Redesigning a minibinder against a DUF1214 protein

The target is a DUF1214 domain-containing protein from Flavobacteriaceae.

Target sequence: MTQAPKGAGSQYITATKDSEGQWLNGSNTYMMEIPPNVPETNFWSVILYDAKYHSMVLNEQYKWGVNSNIEGIQQEKDGSIKPYFSPEKPNGVADKNWIQTNHKQAYFVWFRVYGPKESWYDNSWVLPNIEKK

Starting binder sequence: GPDEVPELLSPLSPEYAAEYRELQAHPELFNDENPVVQKIMGAATEAMIESGLLDSDGRPPKDSNYQIIASIIPEEGAIRIRLRRQKQ

Predicted starting complex, target first:
Amino acid sequence: MTQAPKGAGSQYITATKDSEGQWLNGSNTYMMEIPPNVPETNFWSVILYDAKYHSMVLNEQYKWGVNSNIEGIQQEKDGSIKPYFSPEKPNGVADKNWIQTNHKQAYFVWFRVYGPKESWYDNSWVLPNIEKK
Amino acid sequence: GPDEVPELLSPLSPEYAAEYRELQAHPELFNDENPVVQKIMGAATEAMIESGLLDSDGRPPKDSNYQIIASIIPEEGAIRIRLRRQKQ
């Protein structure tokens, strides 16, 4: 089987570790940088996923991620978006950019691109490693 | 290409394939709560566990250095799972 045709279907990347190679843990604070110009023709989304229960994370926010359809999500000056994952909201982080995790929760992150464009396949656009804060 | 990436194919039911194709045509109706999307994420997760890419807690091997990429291709009736080396 060969590579999927460009622009067809969707691509999902899992992120299971931080930039230091450690498994993601709900007790820690992480930041994910989503660079501007995500190469999608329809939308993108970030979903925190509890692999033990095969489901999106459950938290007090009833919120499991962020996506390109969220109005008013805070952007950086360069247009990038920096969601944070932590049991408590970090100082200075906008409410819409924070996804609550549970202490000791094992989870990974789906990054989903619907209708991916050329820069997805040739790696000219890349998703940086998740940073522990 | 010349640097073959290991690839795993997991069957995608014809019903889910048809529903997902419909969502591709109407992205304004697409959301993460859609039952088809949730079932596809679950199916991909199960395939990653069955293949040993993740353990039963959804964790990859501790010394692994790859990202797992799932391609949803309804026209092929499959979820394609492959690895991409993760840079530090």

All structures and effects here come from comparing computed models, and none is measured.

1. Binder Phe30, in a loop, rests against the target's Phe43, Arg112 and Tyr114. Is F30Y beneficial, detrimental or neutral? Prediction: Neutral, so the starting design stays. Tyr30 keeps the contact with Phe43 and hydrogen-bonds to Arg112, but loses Tyr114, while binder Ile68 stops packing against target Thr14. The gain and the losses may cancel.

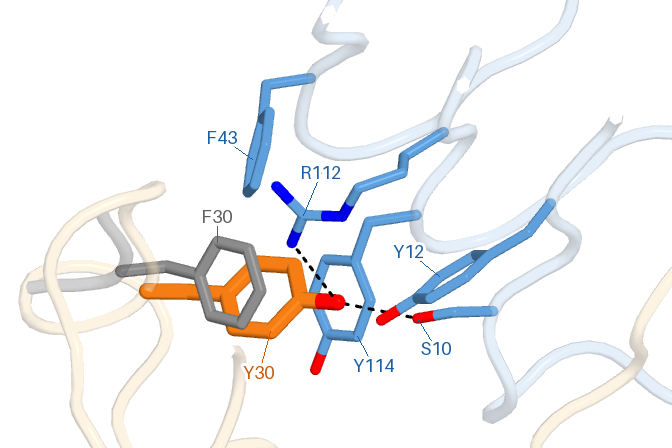
F30Y, with the old side chain in gray, the new one in orange and target residues, including Phe43, Arg112 and Tyr114, in blue. These views use one predicted model apiece and draw its polar contacts as dashes; the discussion ignores those that don't recur across predictions.

2. On the binder's strands, Gln67 touches target Ile13 and Arg84 hydrogen-bonds to target Asn123. Can you make Q67E and R84L without losing binding? Prediction: No, binding likely drops sharply. The candidate has no reliable placement on the target. Leucine cannot supply arginine's hydrogen bond, but either replacement could be responsible.

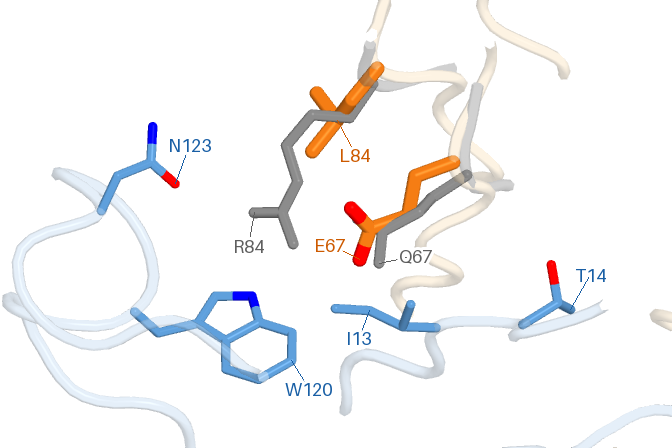
Q67E and R84L laid onto the earlier design's pose, with target Ile13, Thr14, Trp120 and Asn123.

3. Binder Leu54, in a loop, grazes the target's Thr16 and Phe108. How does predicted affinity change with L54M? Prediction: It holds steady, and the replacement is not kept. Met54 settles against Phe108, but exchanging one hydrophobic side chain for another here seems to add little.

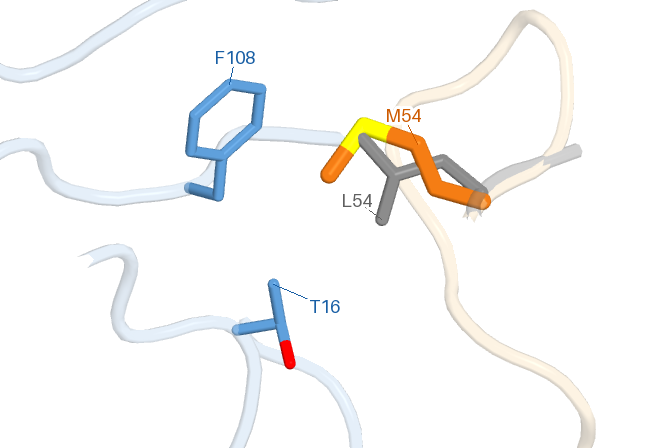
L54M beside target Thr16 and Phe108.

4. Binder Leu9, in the first strand, has no consistent target contact. Loop residue Lys62 lies against target Trp23 and hydrogen-bonds through its backbone to target Lys17. Is L9Y with K62Y beneficial, detrimental or neutral? Prediction: Strongly detrimental. Tyr9 finds no steady partner, and Tyr62 only brushes Lys17. Binder Pro60 and Ser64 also lose their hydrogen bonds to Trp23 and Lys17, respectively. This suggests a displaced loop, though an effect of Tyr9 on the fold cannot be excluded.

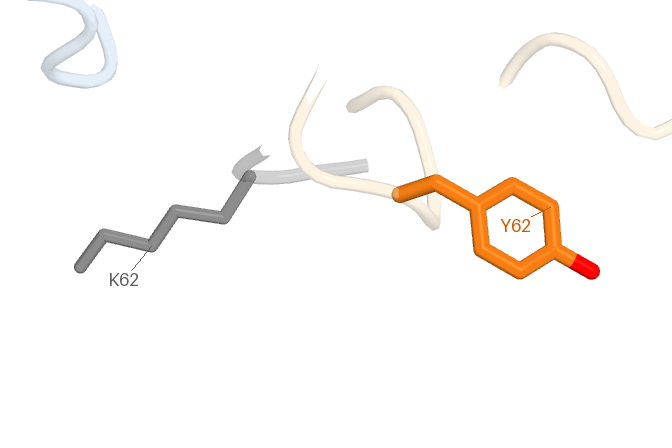
K62Y, with the old binder laid onto the new pose.

5. Binder Asp32, in a loop, forms a salt bridge with the target's Arg112, hydrogen-bonds to its Ser45 and touches its Ile47. Can you order D32H without worrying about binding? Prediction: No, a large loss is expected. No dependable bound arrangement emerges. Histidine is bulkier and lacks the negative charge, so it probably cannot take over the pairing with Arg112.

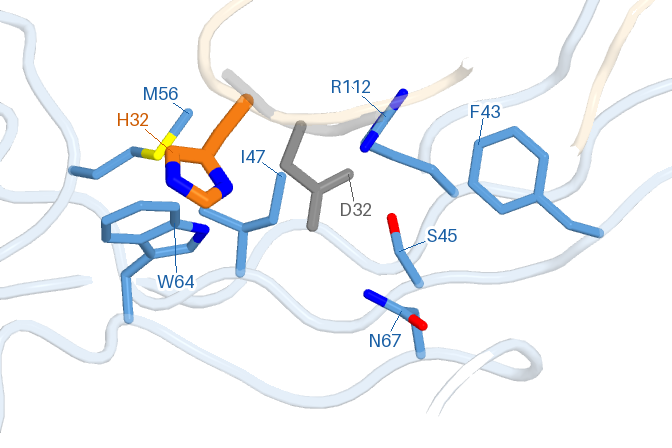
D32H laid onto the earlier design's pose, near target Ser45, Ile47 and Arg112.

6. Binder Gly58 sits in a loop, just within reach of the target's Thr16, Ala51 and Phe108. What does G58N do to predicted affinity? Prediction: It falls steeply, and the binder's position becomes uncertain. Glycine fits tight spaces and allows unusual backbone angles, and this loop may need either property.

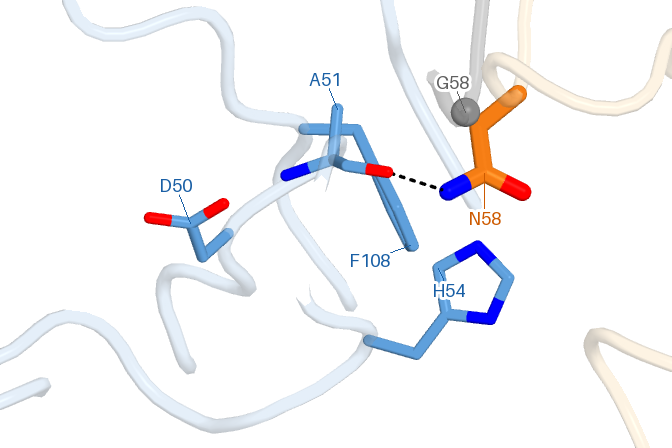
G58N with target Asp50, Ala51, His54 and Phe108.

7. In the same binder loop, Arg59 lies against the target's Trp23 and Ala106 and hydrogen-bonds to the backbone of its Leu24. Binder Lys62 contacts target Lys17 and Trp23. Which label fits R59D with K62M: beneficial, detrimental or neutral? Prediction: Detrimental, by a wide margin. The candidate does not dock convincingly. A short, negative aspartate may be a poor substitute for arginine beside an aromatic ring, but its effect cannot be separated from that of Met62.

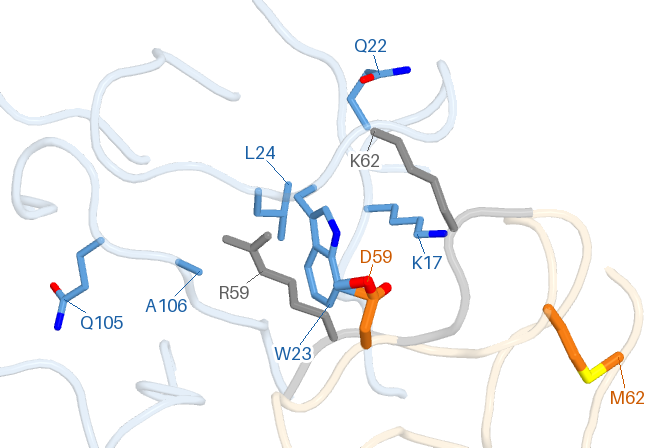
R59D and K62M near target Lys17, Trp23, Leu24 and Ala106.

8. R59Y changes only that binder arginine, the partner of target Trp23, Leu24 and Ala106. Can you make it without sacrificing binding? Prediction: No, binding likely drops a long way. The modelled complex is too uncertain to show new contacts. Even a large aromatic side chain does not substitute, which suggests that arginine's reach, charge or hydrogen bonding matters.

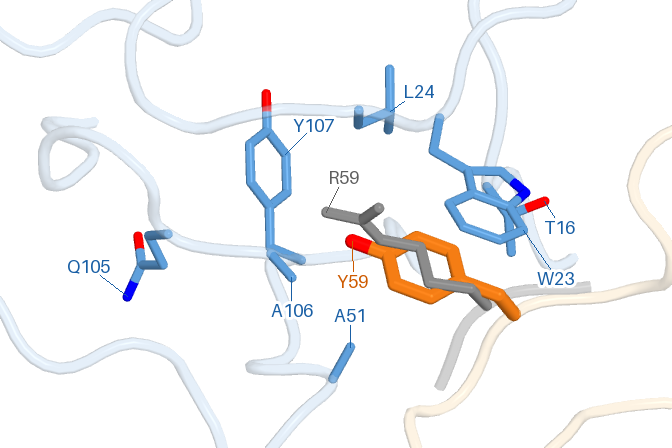
R59Y among target residues including Trp23, Leu24 and Ala106.

9. Binder Phe30 meets target Phe43, Arg112 and Tyr114, while binder Met48, in the second helix, meets target Thr14 and Trp110. How does predicted affinity respond to F30W with M48D? Prediction: It falls greatly, with no clear binding mode. Burying a charge against Trp110 is plausibly costly, although the larger ring at position 30 could also contribute.

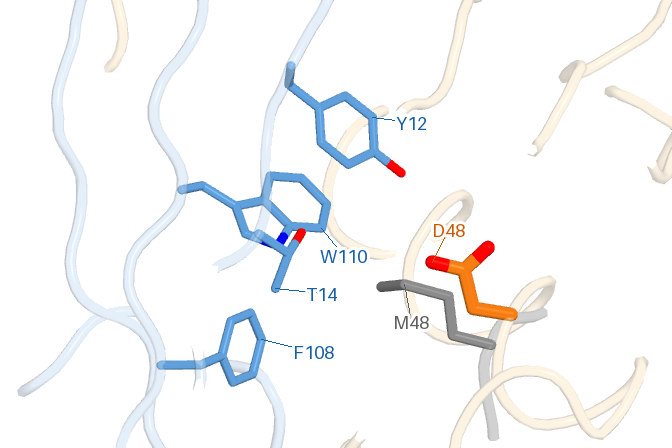
M48D with target Tyr12, Thr14, Phe108 and Trp110.

10. Binder Gly58 makes only glancing contact with target Thr16, Ala51 and Phe108. Would you call G58I beneficial, detrimental or neutral? Prediction: Highly detrimental. Ile58 makes no lasting contact. Binder Gln67 gains a hydrogen bond to the backbone of target Leu127, but binder Asp32, Gly42 and Pro60 lose theirs to target Ser45, Tyr49 and Trp23, respectively. Such scattered losses suggest that a side chain here reshapes the loop and shifts the binder.

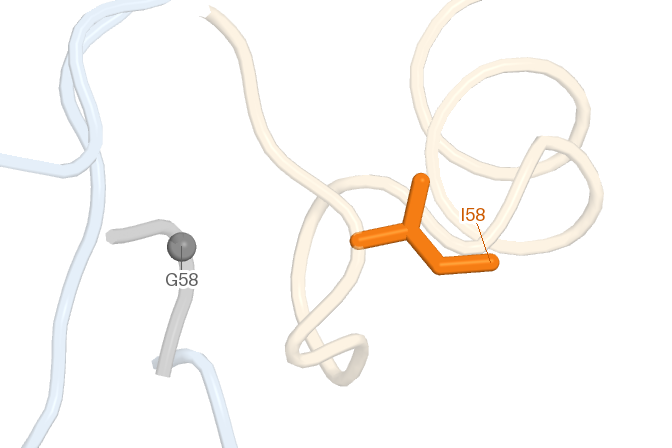
G58I, with the old binder superimposed on the new pose.

11. Binder Tyr20, in the first helix, hydrogen-bonds to the target's Ser10 and Tyr12. Can you order Y20R and expect to keep binding? Prediction: No, binding likely weakens severely. The candidate finds no trustworthy fit. Arginine can also donate hydrogen bonds, so the loss may reflect the missing ring or the added charge.

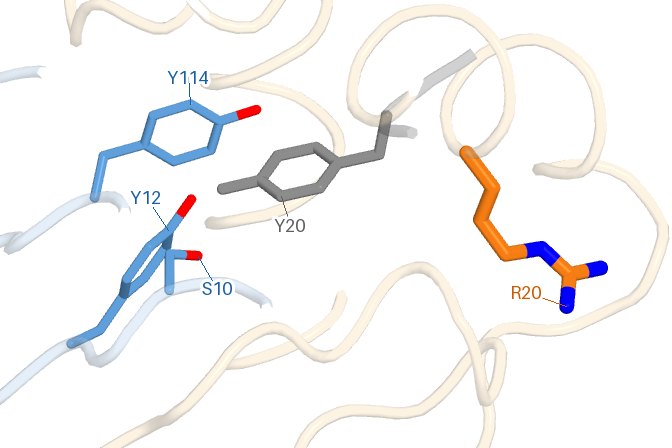
Y20R laid onto the earlier design's pose, with target Ser10, Tyr12 and Tyr114.

12. Binder Asp32 engages the target's Ser45, Ile47 and Arg112. What happens to predicted affinity with D32A? Prediction: It falls sharply, leaving the docking unresolved. Since both small alanine and bulky histidine do poorly, the missing carboxylate is a likelier explanation than crowding.

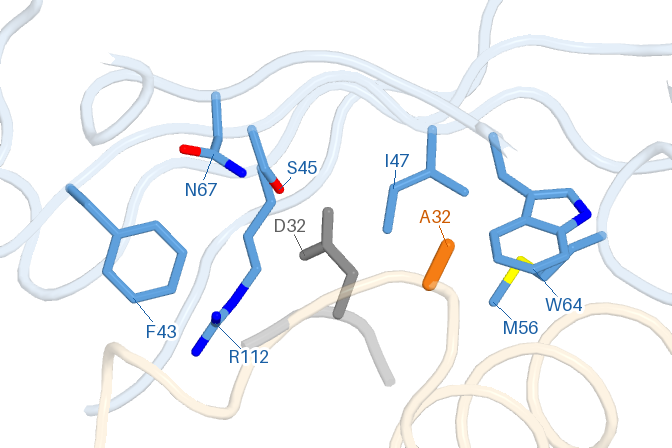
D32A near target Ser45, Ile47, Trp64 and Arg112.

13. Binder Arg59 contacts target Trp23, Leu24 and Ala106, and Asp63 in the same loop skims target Lys17. Is R59Q with D63V beneficial, detrimental or neutral? Prediction: Very detrimental, so the starting design remains the best design so far. The partners have no well-defined arrangement. Every candidate that removes Arg59 has fared badly, although Val63 may share the blame here.

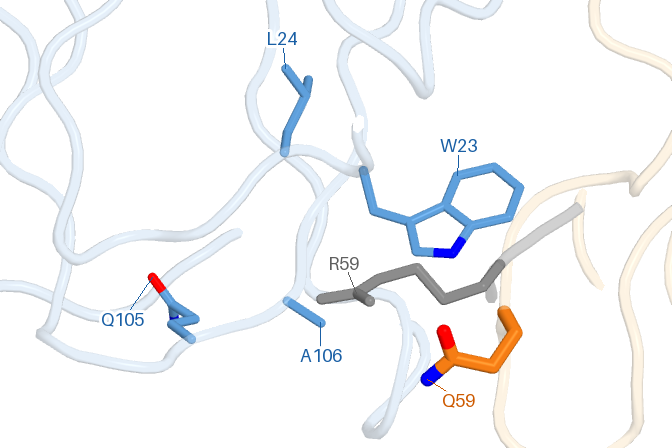
R59Q with target Trp23, Leu24, Gln105 and Ala106.

14. Binder Phe30 rests on target Phe43, Arg112 and Tyr114, whereas Ile73, in the binder's second strand, has no steady partner. Can you make F30M and I73V without losing binding? Prediction: Yes, binding is expected to improve, and both replacements are carried forward. Met30 keeps Phe43 and Tyr114 and hydrogen-bonds through its backbone to Arg112. Val73 touches target Pro5, and binder Gln86 now packs against target Asn129. A flexible methionine may let the loop settle better, but neither replacement can be credited alone.

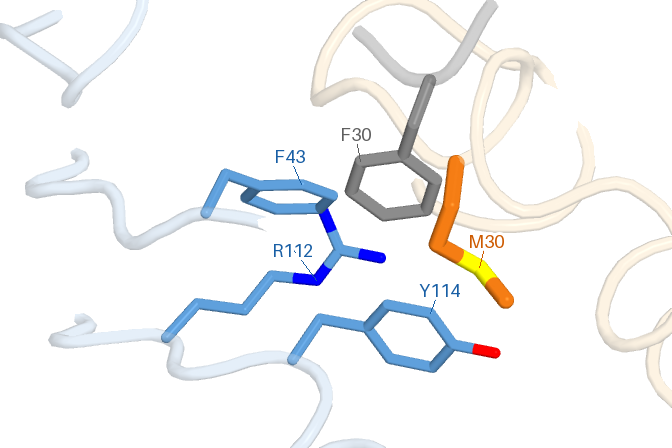
F30M beside target Phe43, Arg112 and Tyr114.

15. In the best design so far, Met30 touches target Phe43 and Tyr114, and its backbone bonds to target Arg112. How does M30L affect predicted affinity? Prediction: It stays about the same, so Met30 is retained. Leu30 makes the same contacts, suggesting that either aliphatic side chain will do. Binder Pro27 gains contact with target Asn42, and binder Asp32 a hydrogen bond to target Trp64, without a clear benefit.

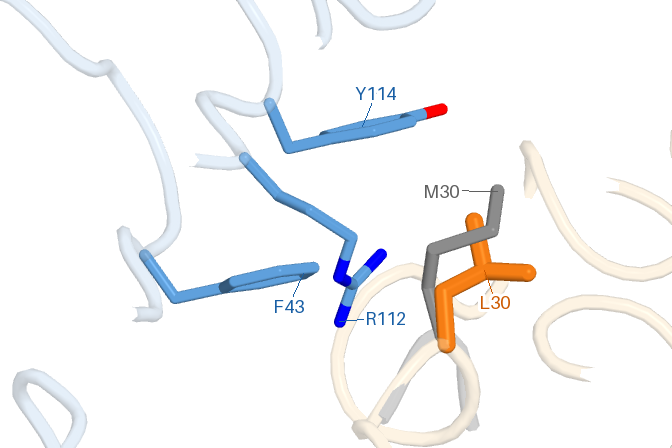
M30L beside target Phe43, Arg112 and Tyr114.

16. In the binder's loops, Pro27 leans on target Tyr114 and Gly58 lightly touches target Thr16, Ala51 and Phe108. Is P27N with G58D beneficial, detrimental or neutral? Prediction: Strongly detrimental, and neither is kept. Asn27 hydrogen-bonds to target Asn42, while Asp58 meets Ala51 and Phe108 and hydrogen-bonds to target His54. Binder Leu29 gains contacts too. However, binder Met30 loses Tyr114, and binder Gly42 and Thr45 lose target Tyr49. The new contacts may come at the cost of the loop's preferred shape, consistent with the other Gly58 replacements, though Asn27 may also matter.

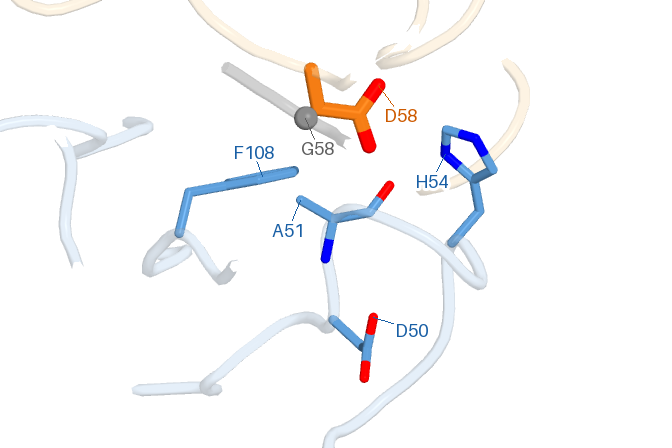
G58D with target Asp50, Ala51, His54 and Phe108.

17. Binder Ala70, in the second strand, pairs backbone to backbone with target Tyr12. Can you order A70W without worrying about binding? Prediction: Yes, predicted binding improves, and this becomes the best design so far. Trp70 preserves the pairing and lays its ring against Tyr12 and target Trp110, probably covering aromatic surface that alanine cannot reach. Binder Met41 trades target Ile47 for Met56, while binder Met30 and Gln38 lose target Phe43 and Met56, respectively.

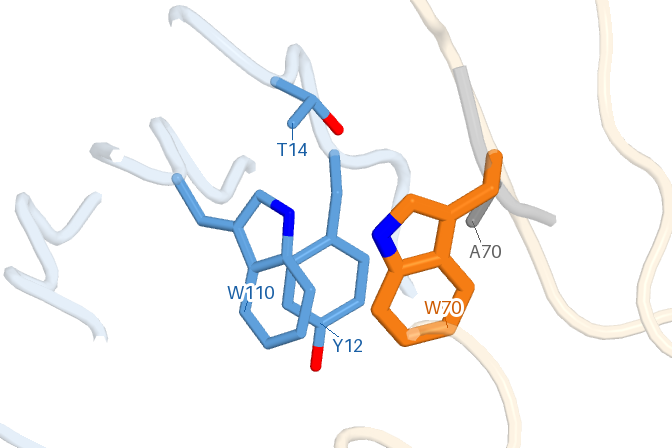
A70W with target Tyr12, Thr14 and Trp110.

18. Binder Pro27 still touches target Tyr114, while binder Val73 now has no steady target contact. What do P27W and V73I do to predicted affinity? Prediction: It falls, and the candidate is set aside. Trp27 reaches the target's Gly9, Asn42 and Tyr114, and binder Tyr20 regains hydrogen bonds to target Ser10 and Tyr12. But binder Asp32 switches its hydrogen bond from target Ser45 to Trp64, and binder Met41 loses target Tyr12 and Met56. Those disturbances may outweigh the gains, with neither replacement tested alone.

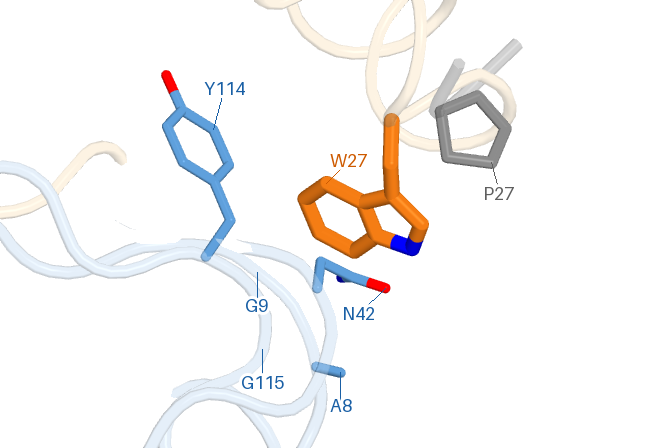
P27W near target Gly9, Asn42 and Tyr114.

The best design overall is candidate 17, which carries F30M, A70W and I73V. It is predicted to bind far better than the start, and its interface is modelled with confidence.

Final binder sequence: GPDEVPELLSPLSPEYAAEYRELQAHPELMNDENPVVQKIMGAATEAMIESGLLDSDGRPPKDSNYQIIWSIVPEEGAIRIRLRRQKQ

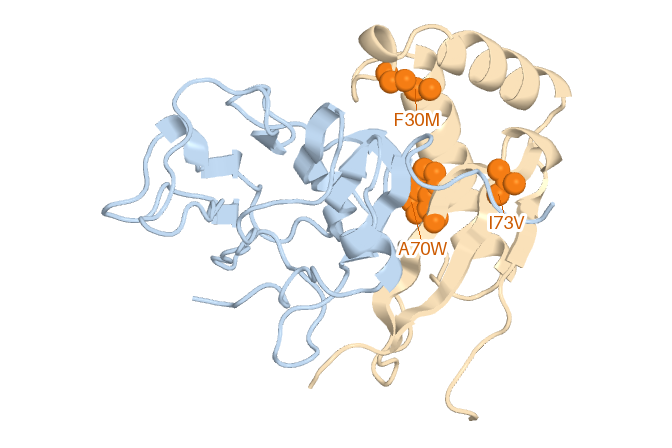
The whole final complex, with the target in pale blue, the binder in pale orange and side chains that differ from the start as orange spheres.

The predictions favor a binder strand that pairs with the target's backbone at Tyr12 and Thr14, through binder positions 70 and 68. A large aromatic side chain at 70 adds packing against target Tyr12 and Trp110. Nearby, the binder's second helix supplies hydrophobic Met41 against target Tyr12, Tyr49, Met56 and Trp110, and Thr45 against target Tyr49 and His54, though neither position is varied here.

In the binder's loops, the predictions favor a negatively charged Asp32 facing target Arg112 and Ser45, a side-chain-free Gly58, and a long, positive Arg59 against target Trp23. They also favor preserving the stretch from binder Pro60 to Ser64, which holds target Lys17 and Trp23 largely through backbone hydrogen bonds. Position 30 is more tolerant, with methionine and leucine doing about equally well.

The predictions argue against replacing binder Asp32, Gly58 or Arg59, and against arginine at position 20. They also suggest caution at binder Pro27, Met48, Lys62, Gln67 and Arg84, where the evidence comes only from paired replacements. Extra contacts are not favored for their own sake, especially when they disturb established ones.